Researcher: The target is a DUF4939 domain-containing protein from Fusarium. Its site is a patch of helices and loops rich in acidic side chains, and the binder is an antibody Fv.

Target sequence: MMAEVQQLRTTIRNLQAQMNARPAATTNEGSNERDLGEALKPPKPEPFRGQAADVIPFLTRMKAHFRLYKNKLNTPTKKLLYTASLIQGDAKDWFEPILRDFLENDEEAQDQDTQNIFGNWDNFEQVLKDNFGVVNEE

Starting Fv: VH: EVQLVESGGGLVQPGGSLKLSCAASGFTFSDYAINWVRQAPGKGLEWVARIASKAYDYDTYYADSVKDRFTISRDDSKNTAYLQMNNLKTEDTAVYYCARFPRSDNDTSDYWGQGTLVTVSS VL: QTVVTQEPSLTVSPGGTVTLTCGSSTGAFTDRHRVNWVQQKPGQAPRGLIGSTNNRLSGTPARFSGSLLGGKAALTLSGVQPEDEAEYYCLLLLKDGKVFGGGTKLTVL

Folding the sequences together gives this model.
């Protein structure tokens, strides 16, 4: 686990440096530029099931996945929709009302909690840590 | 100071085109959806179109009465939203407002421009 | 296509209480519906009063309250003032758009 994460970080860091030398394609969803993940075909990230020890590893895997699929997953809402498919177990019960609000309501009709999560990945990270994390172990 | 200022209204013949602008200031423009609302003389309000914030991928939605004739857009670098109106009809005659509606259930603010008049007449 | 219906006009005395309603001819509103309320005085741009059915916006006097009542959205004014004479619109927020009601002209006599 740790060795795989370290090697994945190094690989992403090197690939990110290559990509930073070119102008970012500011495109609508549906960019036709190929993502590095389409070539590397990494395994699908493991689901999060609500265990506190899994929070940081899950978030690390998700961020690595987003860097490999920068064009396909290029906005917070796309990232969170993909992530929703990987939230299972006790975490699913917590996330289900938020996902329903996002899917069934227009942006201006959604609860602030829903917008905070779906509108900003860092906010989702913090909310996940607050609800399931080990930050309170001291 | 939040402000929304519409411009680009005027007189146009049926079948013509017009582009409205909504210049925004006093807030982080890319964080908010922008709506167009119109009011025909002596009539009530009609919602026309919305363009989502950046975080929501700038998704667009239209009232059925204007779908396929009107296009809403935005340029966040200029803090401006636009309404391109094509194939105008006499029933499109109205004052056109741009508005920033409350963002969520916790937002306690909304803002409207003063409107710009569009007259579609032979 | 959703149609949103309001009373065309209502009259109330200063200090009185009035409730404006907003409903759909095709079905009842539930707690999953979101409705905004907008005020417009003659010759002025509209301004929001209530968001998300019951959230009083900044600058909205406390005498205004929003609620769901019997399958309709409701705007209740308690202790009506002469300056409340205006046209009031409800705005139904849908997934793919928004629908204004026809408006209620409130007269304060």
């Amino acid at each position: 686990m740790m060795a795989e994460v370290q090697q994945l970080r190094t690989t992403i860091r090197n690939l990110q440096a290559q990509m930073n030398a070119r102008p970012a394609a500011t495109t609508n969803e549906g960019s036709n530029e190929r993502d590095l993940g389409e070539a590397l075909k990494p395994p699908k990230p493991e689901p999060f099931r609500g265990q506190a020890a899994d929070v940081i590893p899950f978030l690390t895997r998700m961020k690595a996945h987003f860097r490999l699929y920068k064009n396909k997953l290029n906005t917070p809402t796309k990232k969170l929709l993909y992530t929703a498919s990987l939230i299972q177990g006790d975490a699913k019960d917590w996330f289900e009302p938020i996902l329903r609000d996002f899917l069934e309501n227009d942006e201006e009709a959604q609860d602030q909690d829903t917008q905070n999560i779906f509108g900003n990945w860092d906010n989702f990270e913090q909310v996940l840590k607050d609800n399931f994390g080990v930050v309170n172990e001291e | 100071e939040v402000q929304l200022v519409e411009s680009g209204g005027g007189l146009v013949q049926p079948g013509g085109s017009l582009k409205l602008s909504c210049a925004a200031s006093g807030f982080t423009f890319s964080d908010y959806a922008i709506n167009w609302v119109r009011q025909a003389p002596g009539k009530g309000l009609e919602w026309v179109a919305r363009i989502a914030s950046k975080a929501y991928d700038y998704d667009t939605y239209y009232a059925d009465s204007v779908k396929d004739r009107f296009t809403i857009s935005r340029d966040d670098s200029k803090n401006t939203a636009y309404l391109q109106m094509n194939n105008l009809k006499t029933e499109d005659t109205a004052v056109y407002y741009c508005a920033r509606f409350p963002r969520s259930d916790n937002d306690t603010s909304d803002y409207w421009g003063q409107g710009t008049l569009v007259t579609v007449s032979s | 296509q959703t149609v949103v219906t309001q009373e065309p006009s209502l009259t109330v005395s200063p200090g009185g209480t009035v409730t404006l309603t907003c409903g759909s001819s095709t079905g009842a509103f539930t707690d999953r519906h979101r409705v905004n309320w907008v005020q417009q005085k003659p010759g002025q741009a509209p301004r929001g009063l209530i968001g998300s059915t019951n959230n009083r916006l900044s600058g909205t006097p406390a005498r205004f309250s929003g609620s769901l009542l019997g399958g309709k959205a409701a705007l209740t004014l308690s202790g009506v003032q002469p300056e409340d004479e205006a046209e009031y619109y409800c705005l139904l927020l849908l997934k793919d758009g928004k629908v204004f009601g026809g408006g209620t002209k409130l007269t304060v006599l």

Modeller: Every structure and binding outcome here is computed; none is measured. H: and L: mark the binder's heavy and light chains, and unprefixed residues belong to the target. Numbering runs sequentially along each chain, with no antibody scheme. Each mutant is built on and compared with the baseline, the best design so far.

Researcher: What do H:Ala33Tyr, H:Ser53Asn and L:Leu93Tyr do together?

Modeller: Computed binding goes down sharply. H:Ala33 rests against Glu108, while tyrosine also reaches Asp106 and Glu107. H:Asn53 loses serine's hydrogen bonds to Glu107, and L:Tyr93 contacts Glu108 as well as Ala109. The pose shifts, suggesting too much combined bulk.

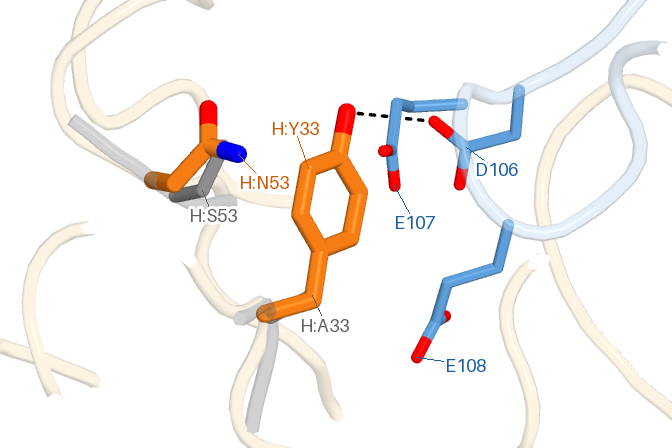
H:Ala33Tyr and H:Ser53Asn near Asp106, Glu107 and Glu108, with old side chains gray, new ones orange and target residues blue. These views use one predicted model apiece and draw its polar contacts as dashes; the discussion ignores those that don't recur across predictions.

Researcher: And L:Leu94Tyr with L:Asp96Phe, in CDR-L3?

Modeller: Predicted binding is stronger, and both enter the baseline. L:Asp96 has no stable contact, whereas phenylalanine lies against Glu104, Asn105 and Asp106. A neutral ring plausibly suits this acidic stretch better than another negative charge. L:Tyr94 gives up leucine's faint contact with Asp106.

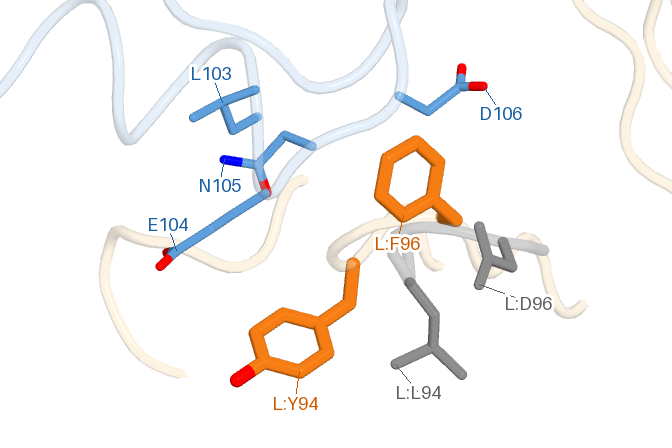
L:Asp96Phe and L:Leu94Tyr with Leu103, Glu104, Asn105 and Asp106.

Researcher: What about H:Tyr56Lys, in CDR-H2?

Modeller: The calculation strongly disfavors it. Tyrosine nestles among Thr77, Phe102, Glu107 and Gln110, hydrogen-bonding to the last. Lysine gains a Glu107 salt bridge and touches Phe118, but loses Thr77 and Gln110. Complementary charge apparently cannot replace the ring and its hydroxyl.

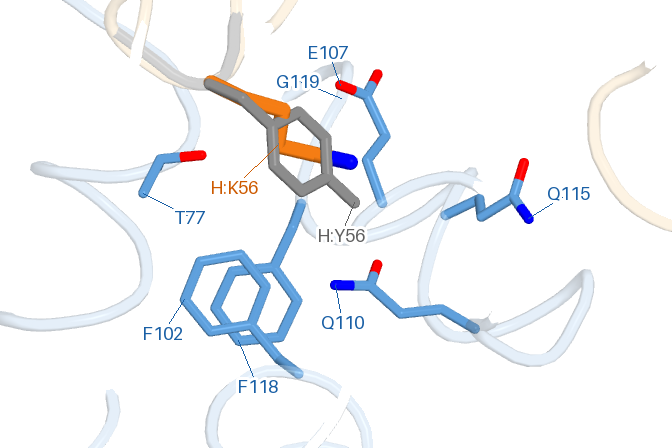
H:Tyr56Lys among Thr77, Phe102, Glu107, Gln110 and Phe118.

Researcher: How do H:Arg103Gly, L:Lys95Pro and L:Phe96Tyr fare?

Modeller: They come out far behind in the prediction. H:Gly103 keeps the backbone hydrogen bond to Gln115. Proline, which restricts the backbone and lacks an amide hydrogen, loses L:Lys95's backbone bond to Asp106, and L:Tyr96 retains none of phenylalanine's packing. That suggests trouble in CDR-L3, though no substitution is isolated.

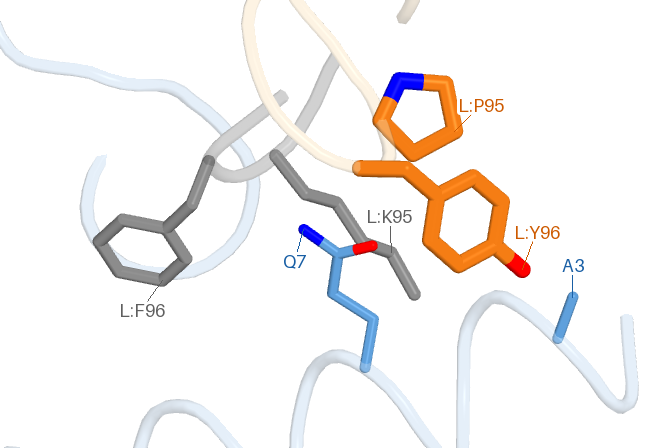
L:Phe96Tyr and L:Lys95Pro with Ala3 and Gln7, the old binder overlaid on the new pose.

Researcher: What happens with H:Asn106Asp and L:Phe96Arg?

Modeller: Predicted binding is much weaker. H:Asn106 hydrogen-bonds to Gln112, which aspartate only grazes. L:Arg96 merely brushes Glu104 and Asp106, so phenylalanine's packing goes with no salt bridge in return.

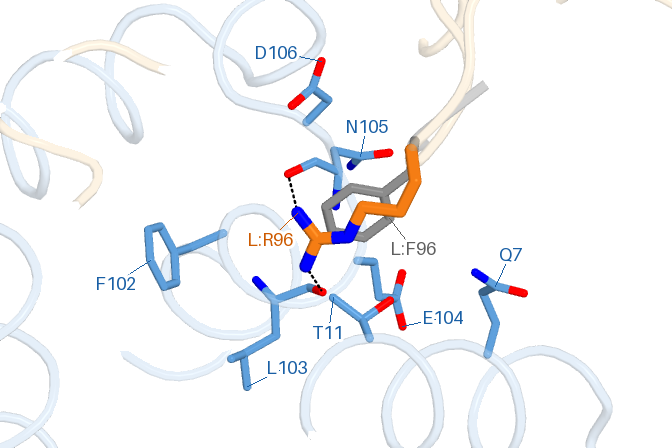
L:Phe96Arg with Glu104, Asn105 and Asp106, the old binder overlaid on the new pose.

Researcher: And H:Phe101Leu with L:Phe96Tyr?

Modeller: Computed binding goes down. In CDR-H3, the smaller leucine hardly reaches Glu108, which H:Phe101 presses against. L:Tyr96 exchanges packing along Glu104 to Asp106 for a hydrogen bond to the Leu103 backbone. Either loss could matter.

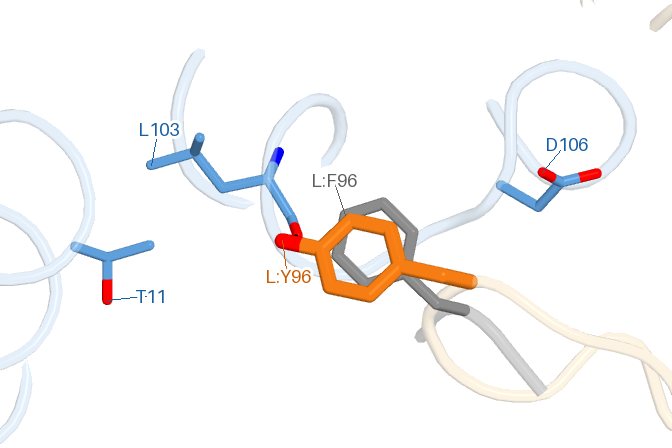
L:Phe96Tyr with Thr11, Leu103 and Asp106, the old binder overlaid on the new pose.

Researcher: What of H:Tyr56Leu with H:Pro102Leu?

Modeller: This mutant is heavily disfavored by the calculation. H:Leu56 keeps Phe102 and Glu107 but, like lysine, loses Thr77 and Gln110. Position H:102 only skims Glu108 either way, although removing proline could alter the loop.

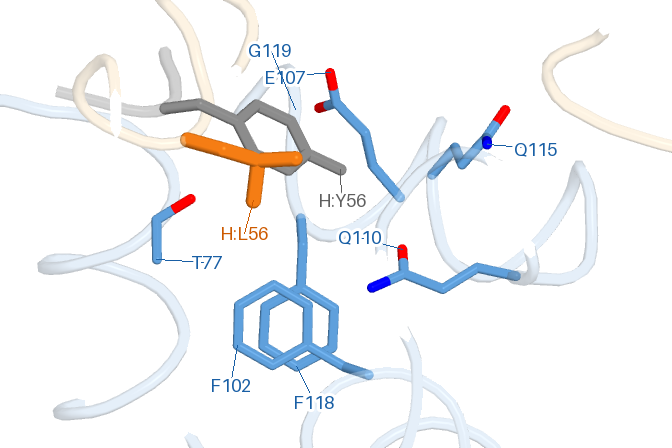
H:Tyr56Leu among Thr77, Phe102, Glu107 and Gln110.

Researcher: How about H:Ala33Arg, H:Ala52Asn and H:Asn106Gln?

Modeller: Predicted binding is far weaker. H:Arg33 adds salt bridges to Glu107 and Glu108, but H:Ser53's bonds to Glu107 and H:Phe101's packing against Glu108 disappear. H:Asn52, like alanine, makes only marginal contact, and H:Gln106 lets go of Gln112. The new charge pairs seem not to repay those losses.

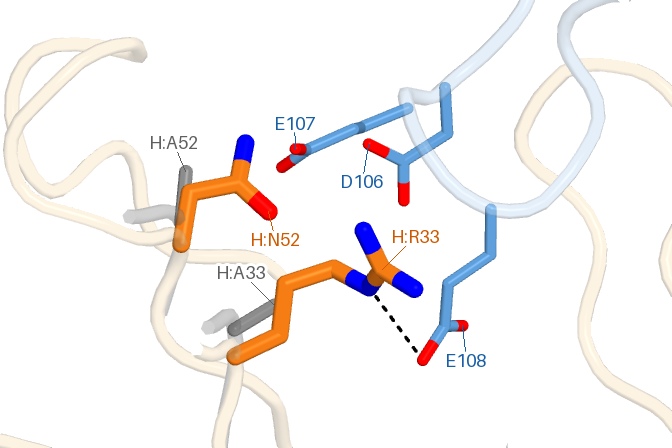
H:Ala33Arg and H:Ala52Asn near Asp106, Glu107 and Glu108.

Researcher: What does the reversion L:Phe96Asp do alone?

Modeller: It comes out behind in the prediction. Packing along Glu104 to Asp106 vanishes, as does L:Lys95's backbone bond to Asp106. Because L:Tyr94 stays, this isolates a contribution from the phenylalanine.

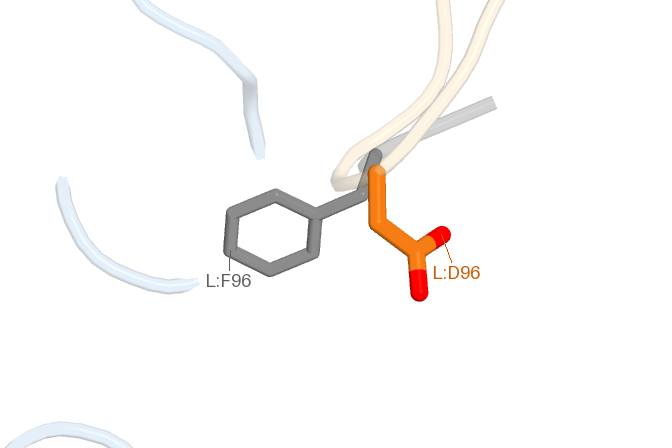
L:Phe96Asp, the old binder overlaid on the new pose, with no target residue close enough to draw.

Researcher: And L:Phe96Asp together with H:Asp107Ser and L:Arg32Gly?

Modeller: Computed binding drops steeply. The ring's contacts again disappear. Position H:107 has no lasting contact either way, while L:32 swaps a light touch on Glu104 for one on Asn105. The contacts do not clearly explain the larger drop.

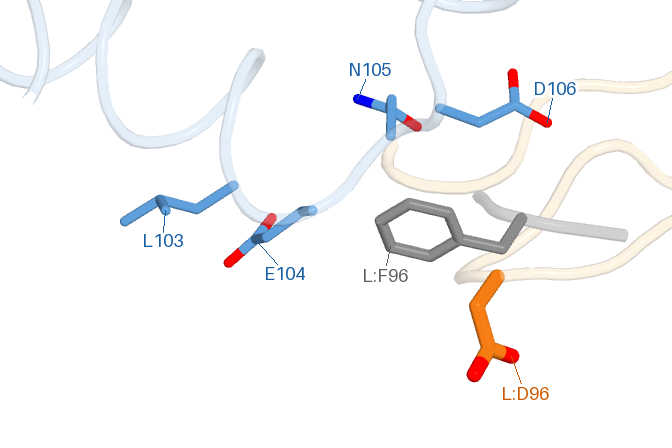
L:Phe96Asp with Leu103, Glu104, Asn105 and Asp106.

Researcher: What follows from H:Asn35Gly, H:Arg103Lys and L:Arg34Gly?

Modeller: The prediction puts this mutant far behind. The glycines remove H:Asn35's hydrogen bond to Glu108 and L:Arg34's hold on Ala109 and salt bridge to Asp111. H:Lys103 keeps the backbone bond to Gln115, so the glycines are the likelier cause.

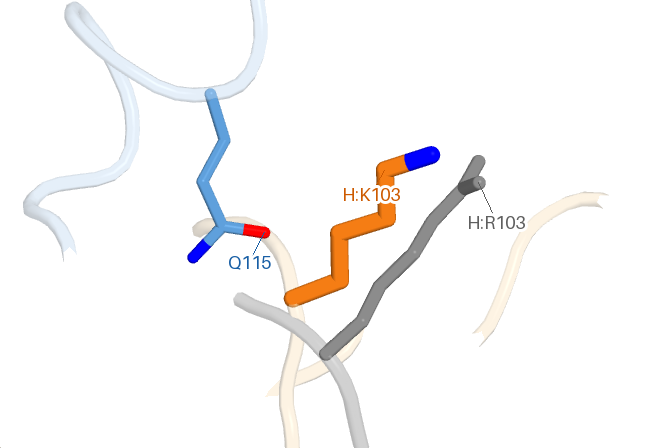
H:Arg103Lys beside Gln115.

Researcher: And H:Asn35Leu, H:Tyr56Leu and L:Phe96Ile?

Modeller: Predicted binding is much weaker. No reliable pose emerges, so the new contacts are unknown. The baseline's residues supply two contacting rings and hydrogen bonds to Glu108 and Gln110, features that aliphatic side chains cannot reproduce.

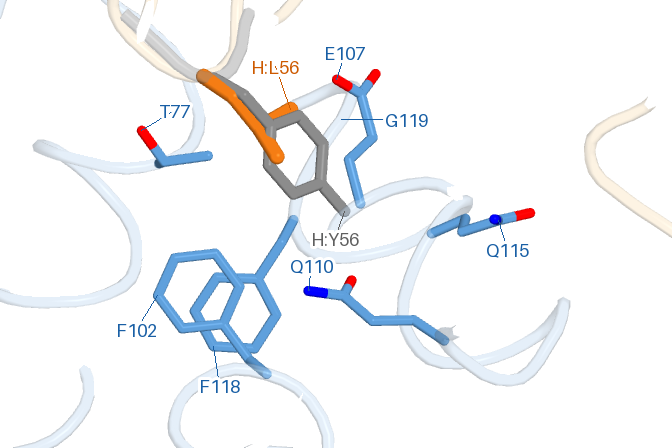
H:Tyr56Leu with Thr77, Phe102, Glu107 and Gln110, the mutant overlaid on the baseline's pose.

Researcher: What about H:Ala33Val, in CDR-H1?

Modeller: Computed binding goes up, and valine joins the baseline. It keeps alanine's contact with Glu108 and adds Glu107, although H:Asn106 loses its backbone bond to Gln112. A small branched side chain seems to fill the space. Tyrosine and arginine may overfill it, but both come with other substitutions.

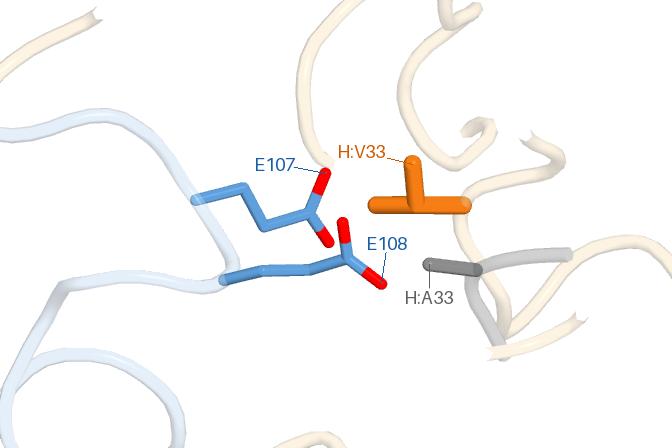
H:Ala33Val beside Glu107 and Glu108.

Researcher: How do H:Thr28Met, H:Tyr58Ser and H:Ser104Asn fare?

Modeller: The calculation favors them, and all three carry forward. H:Asn104 preserves serine's packing against Gln112 and adds a hydrogen bond to Gln115, plausibly through its longer reach. Positions H:28 and H:58 have no stable target contact before or after, but indirect effects cannot be excluded.

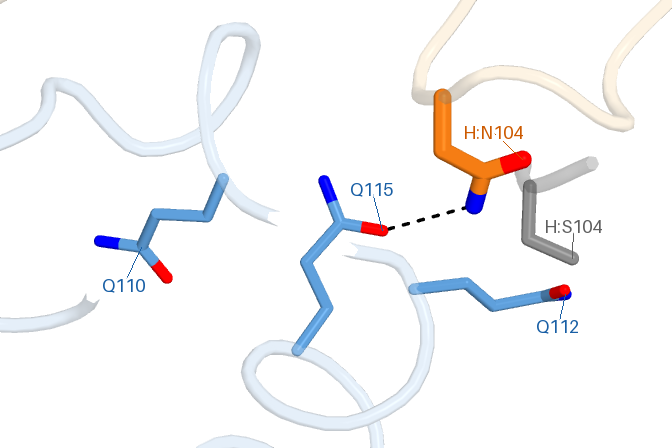
H:Ser104Asn with Gln110, Gln112 and Gln115.

Researcher: And H:Asn104Lys with L:Tyr94Lys?

Modeller: Predicted binding is weaker. H:Lys104 leaves Gln112 and Gln115 for Glu108 to Gln110 and a salt bridge with Asp111. Meanwhile H:Arg103 loses its Gln115 bond and the Glu107 salt bridge it makes in this baseline. L:Lys94 gains only a glancing contact with Asp106. The rearranged CDR-H3 contacts may cost more than they return.

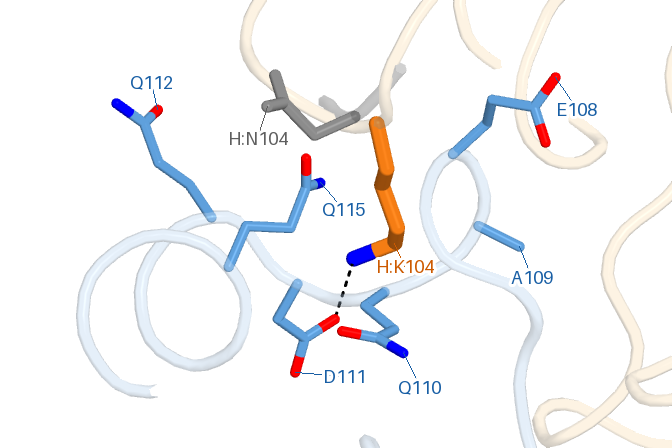
H:Asn104Lys with Glu108 to Gln112 and Gln115.

Researcher: What do H:Asp59Tyr, H:Asn104Leu and L:Lys95Tyr do?

Modeller: Computed binding goes down a long way. H:Tyr59 reaches Leu15, Gln18, Met19 and Arg22, where aspartate has no stable partner. L:Tyr95 keeps the Asp106 backbone bond and adds Gln7 and Glu104. However, H:Leu104 also leaves Gln112 and Gln115 for Glu108 to Asp111, and H:Arg103 again loses Glu107. The added contacts apparently do not compensate.

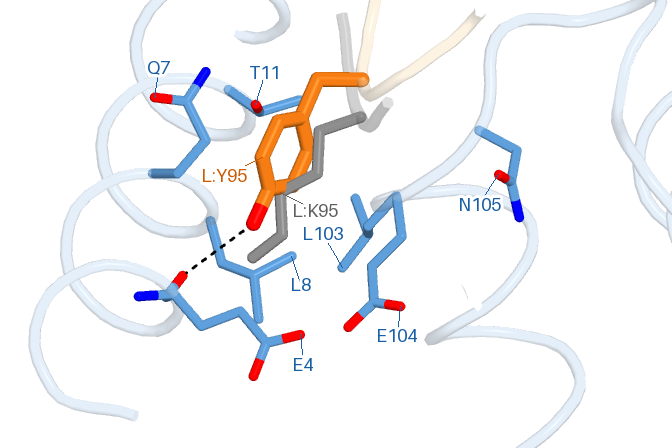
L:Lys95Tyr with Gln7, Leu103 and Glu104, the old binder overlaid on the new pose.

Researcher: What about L:Gly97Ser?

Modeller: Predicted binding is essentially unchanged, and the baseline keeps glycine. Neither residue holds a contact with the target.

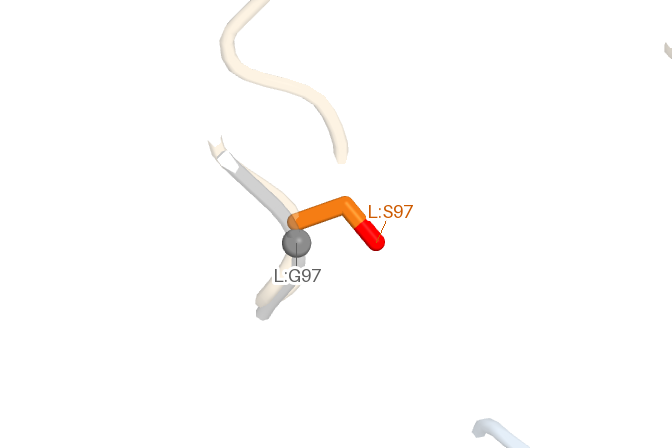
L:Gly97Ser, with no target residue close enough to draw.

Researcher: Which design is best overall?

Modeller: The one carrying H:Thr28Met, H:Ala33Val, H:Tyr58Ser, H:Ser104Asn, L:Leu94Tyr and L:Asp96Phe. It comes out far ahead of the start in the prediction, with a confidently modelled interface.

Its sequence: VH: EVQLVESGGGLVQPGGSLKLSCAASGFMFSDYVINWVRQAPGKGLEWVARIASKAYDSDTYYADSVKDRFTISRDDSKNTAYLQMNNLKTEDTAVYYCARFPRNDNDTSDYWGQGTLVTVSS VL: QTVVTQEPSLTVSPGGTVTLTCGSSTGAFTDRHRVNWVQQKPGQAPRGLIGSTNNRLSGTPARFSGSLLGGKAALTLSGVQPEDEAEYYCLLLYKFGKVFGGGTKLTVL

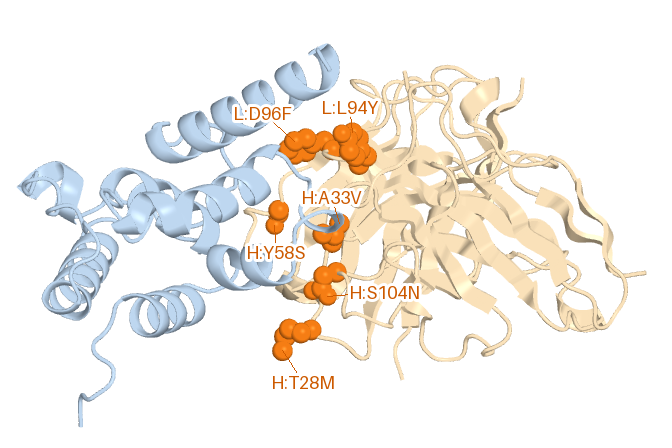
The whole final complex, target pale blue and binder pale orange, with side chains that differ from the start as orange spheres.

Researcher: So what does this target want from a binder?

Modeller: The predictions favor close packing and well-placed hydrogen bonds around its acidic stretch. Single substitutions support tyrosine at H:56, between Thr77, Phe102, Glu107 and Gln110; phenylalanine at L:96, along Glu104 to Asp106; and compact valine at H:33, against Glu107 and Glu108.

Combined substitutions suggest keeping small polar side chains: H:Asn35 for Glu108, H:Ser53 for Glu107, H:Asn104 for Gln115 and H:Asn106 for Gln112. They also point to the H:Phe101 ring against Glu108. In the model, H:Arg50, H:Arg103, L:Arg34 and L:Lys98 already pair with the site's acids.

The predictions disfavor replacing the contacting rings, even with near relatives, and mutants that put bulk at H:33 or strip those polar side chains. Above all, they caution against adding positive charge just because the site is acidic: mutants that trade existing packing and hydrogen bonds for a new salt bridge all come out behind.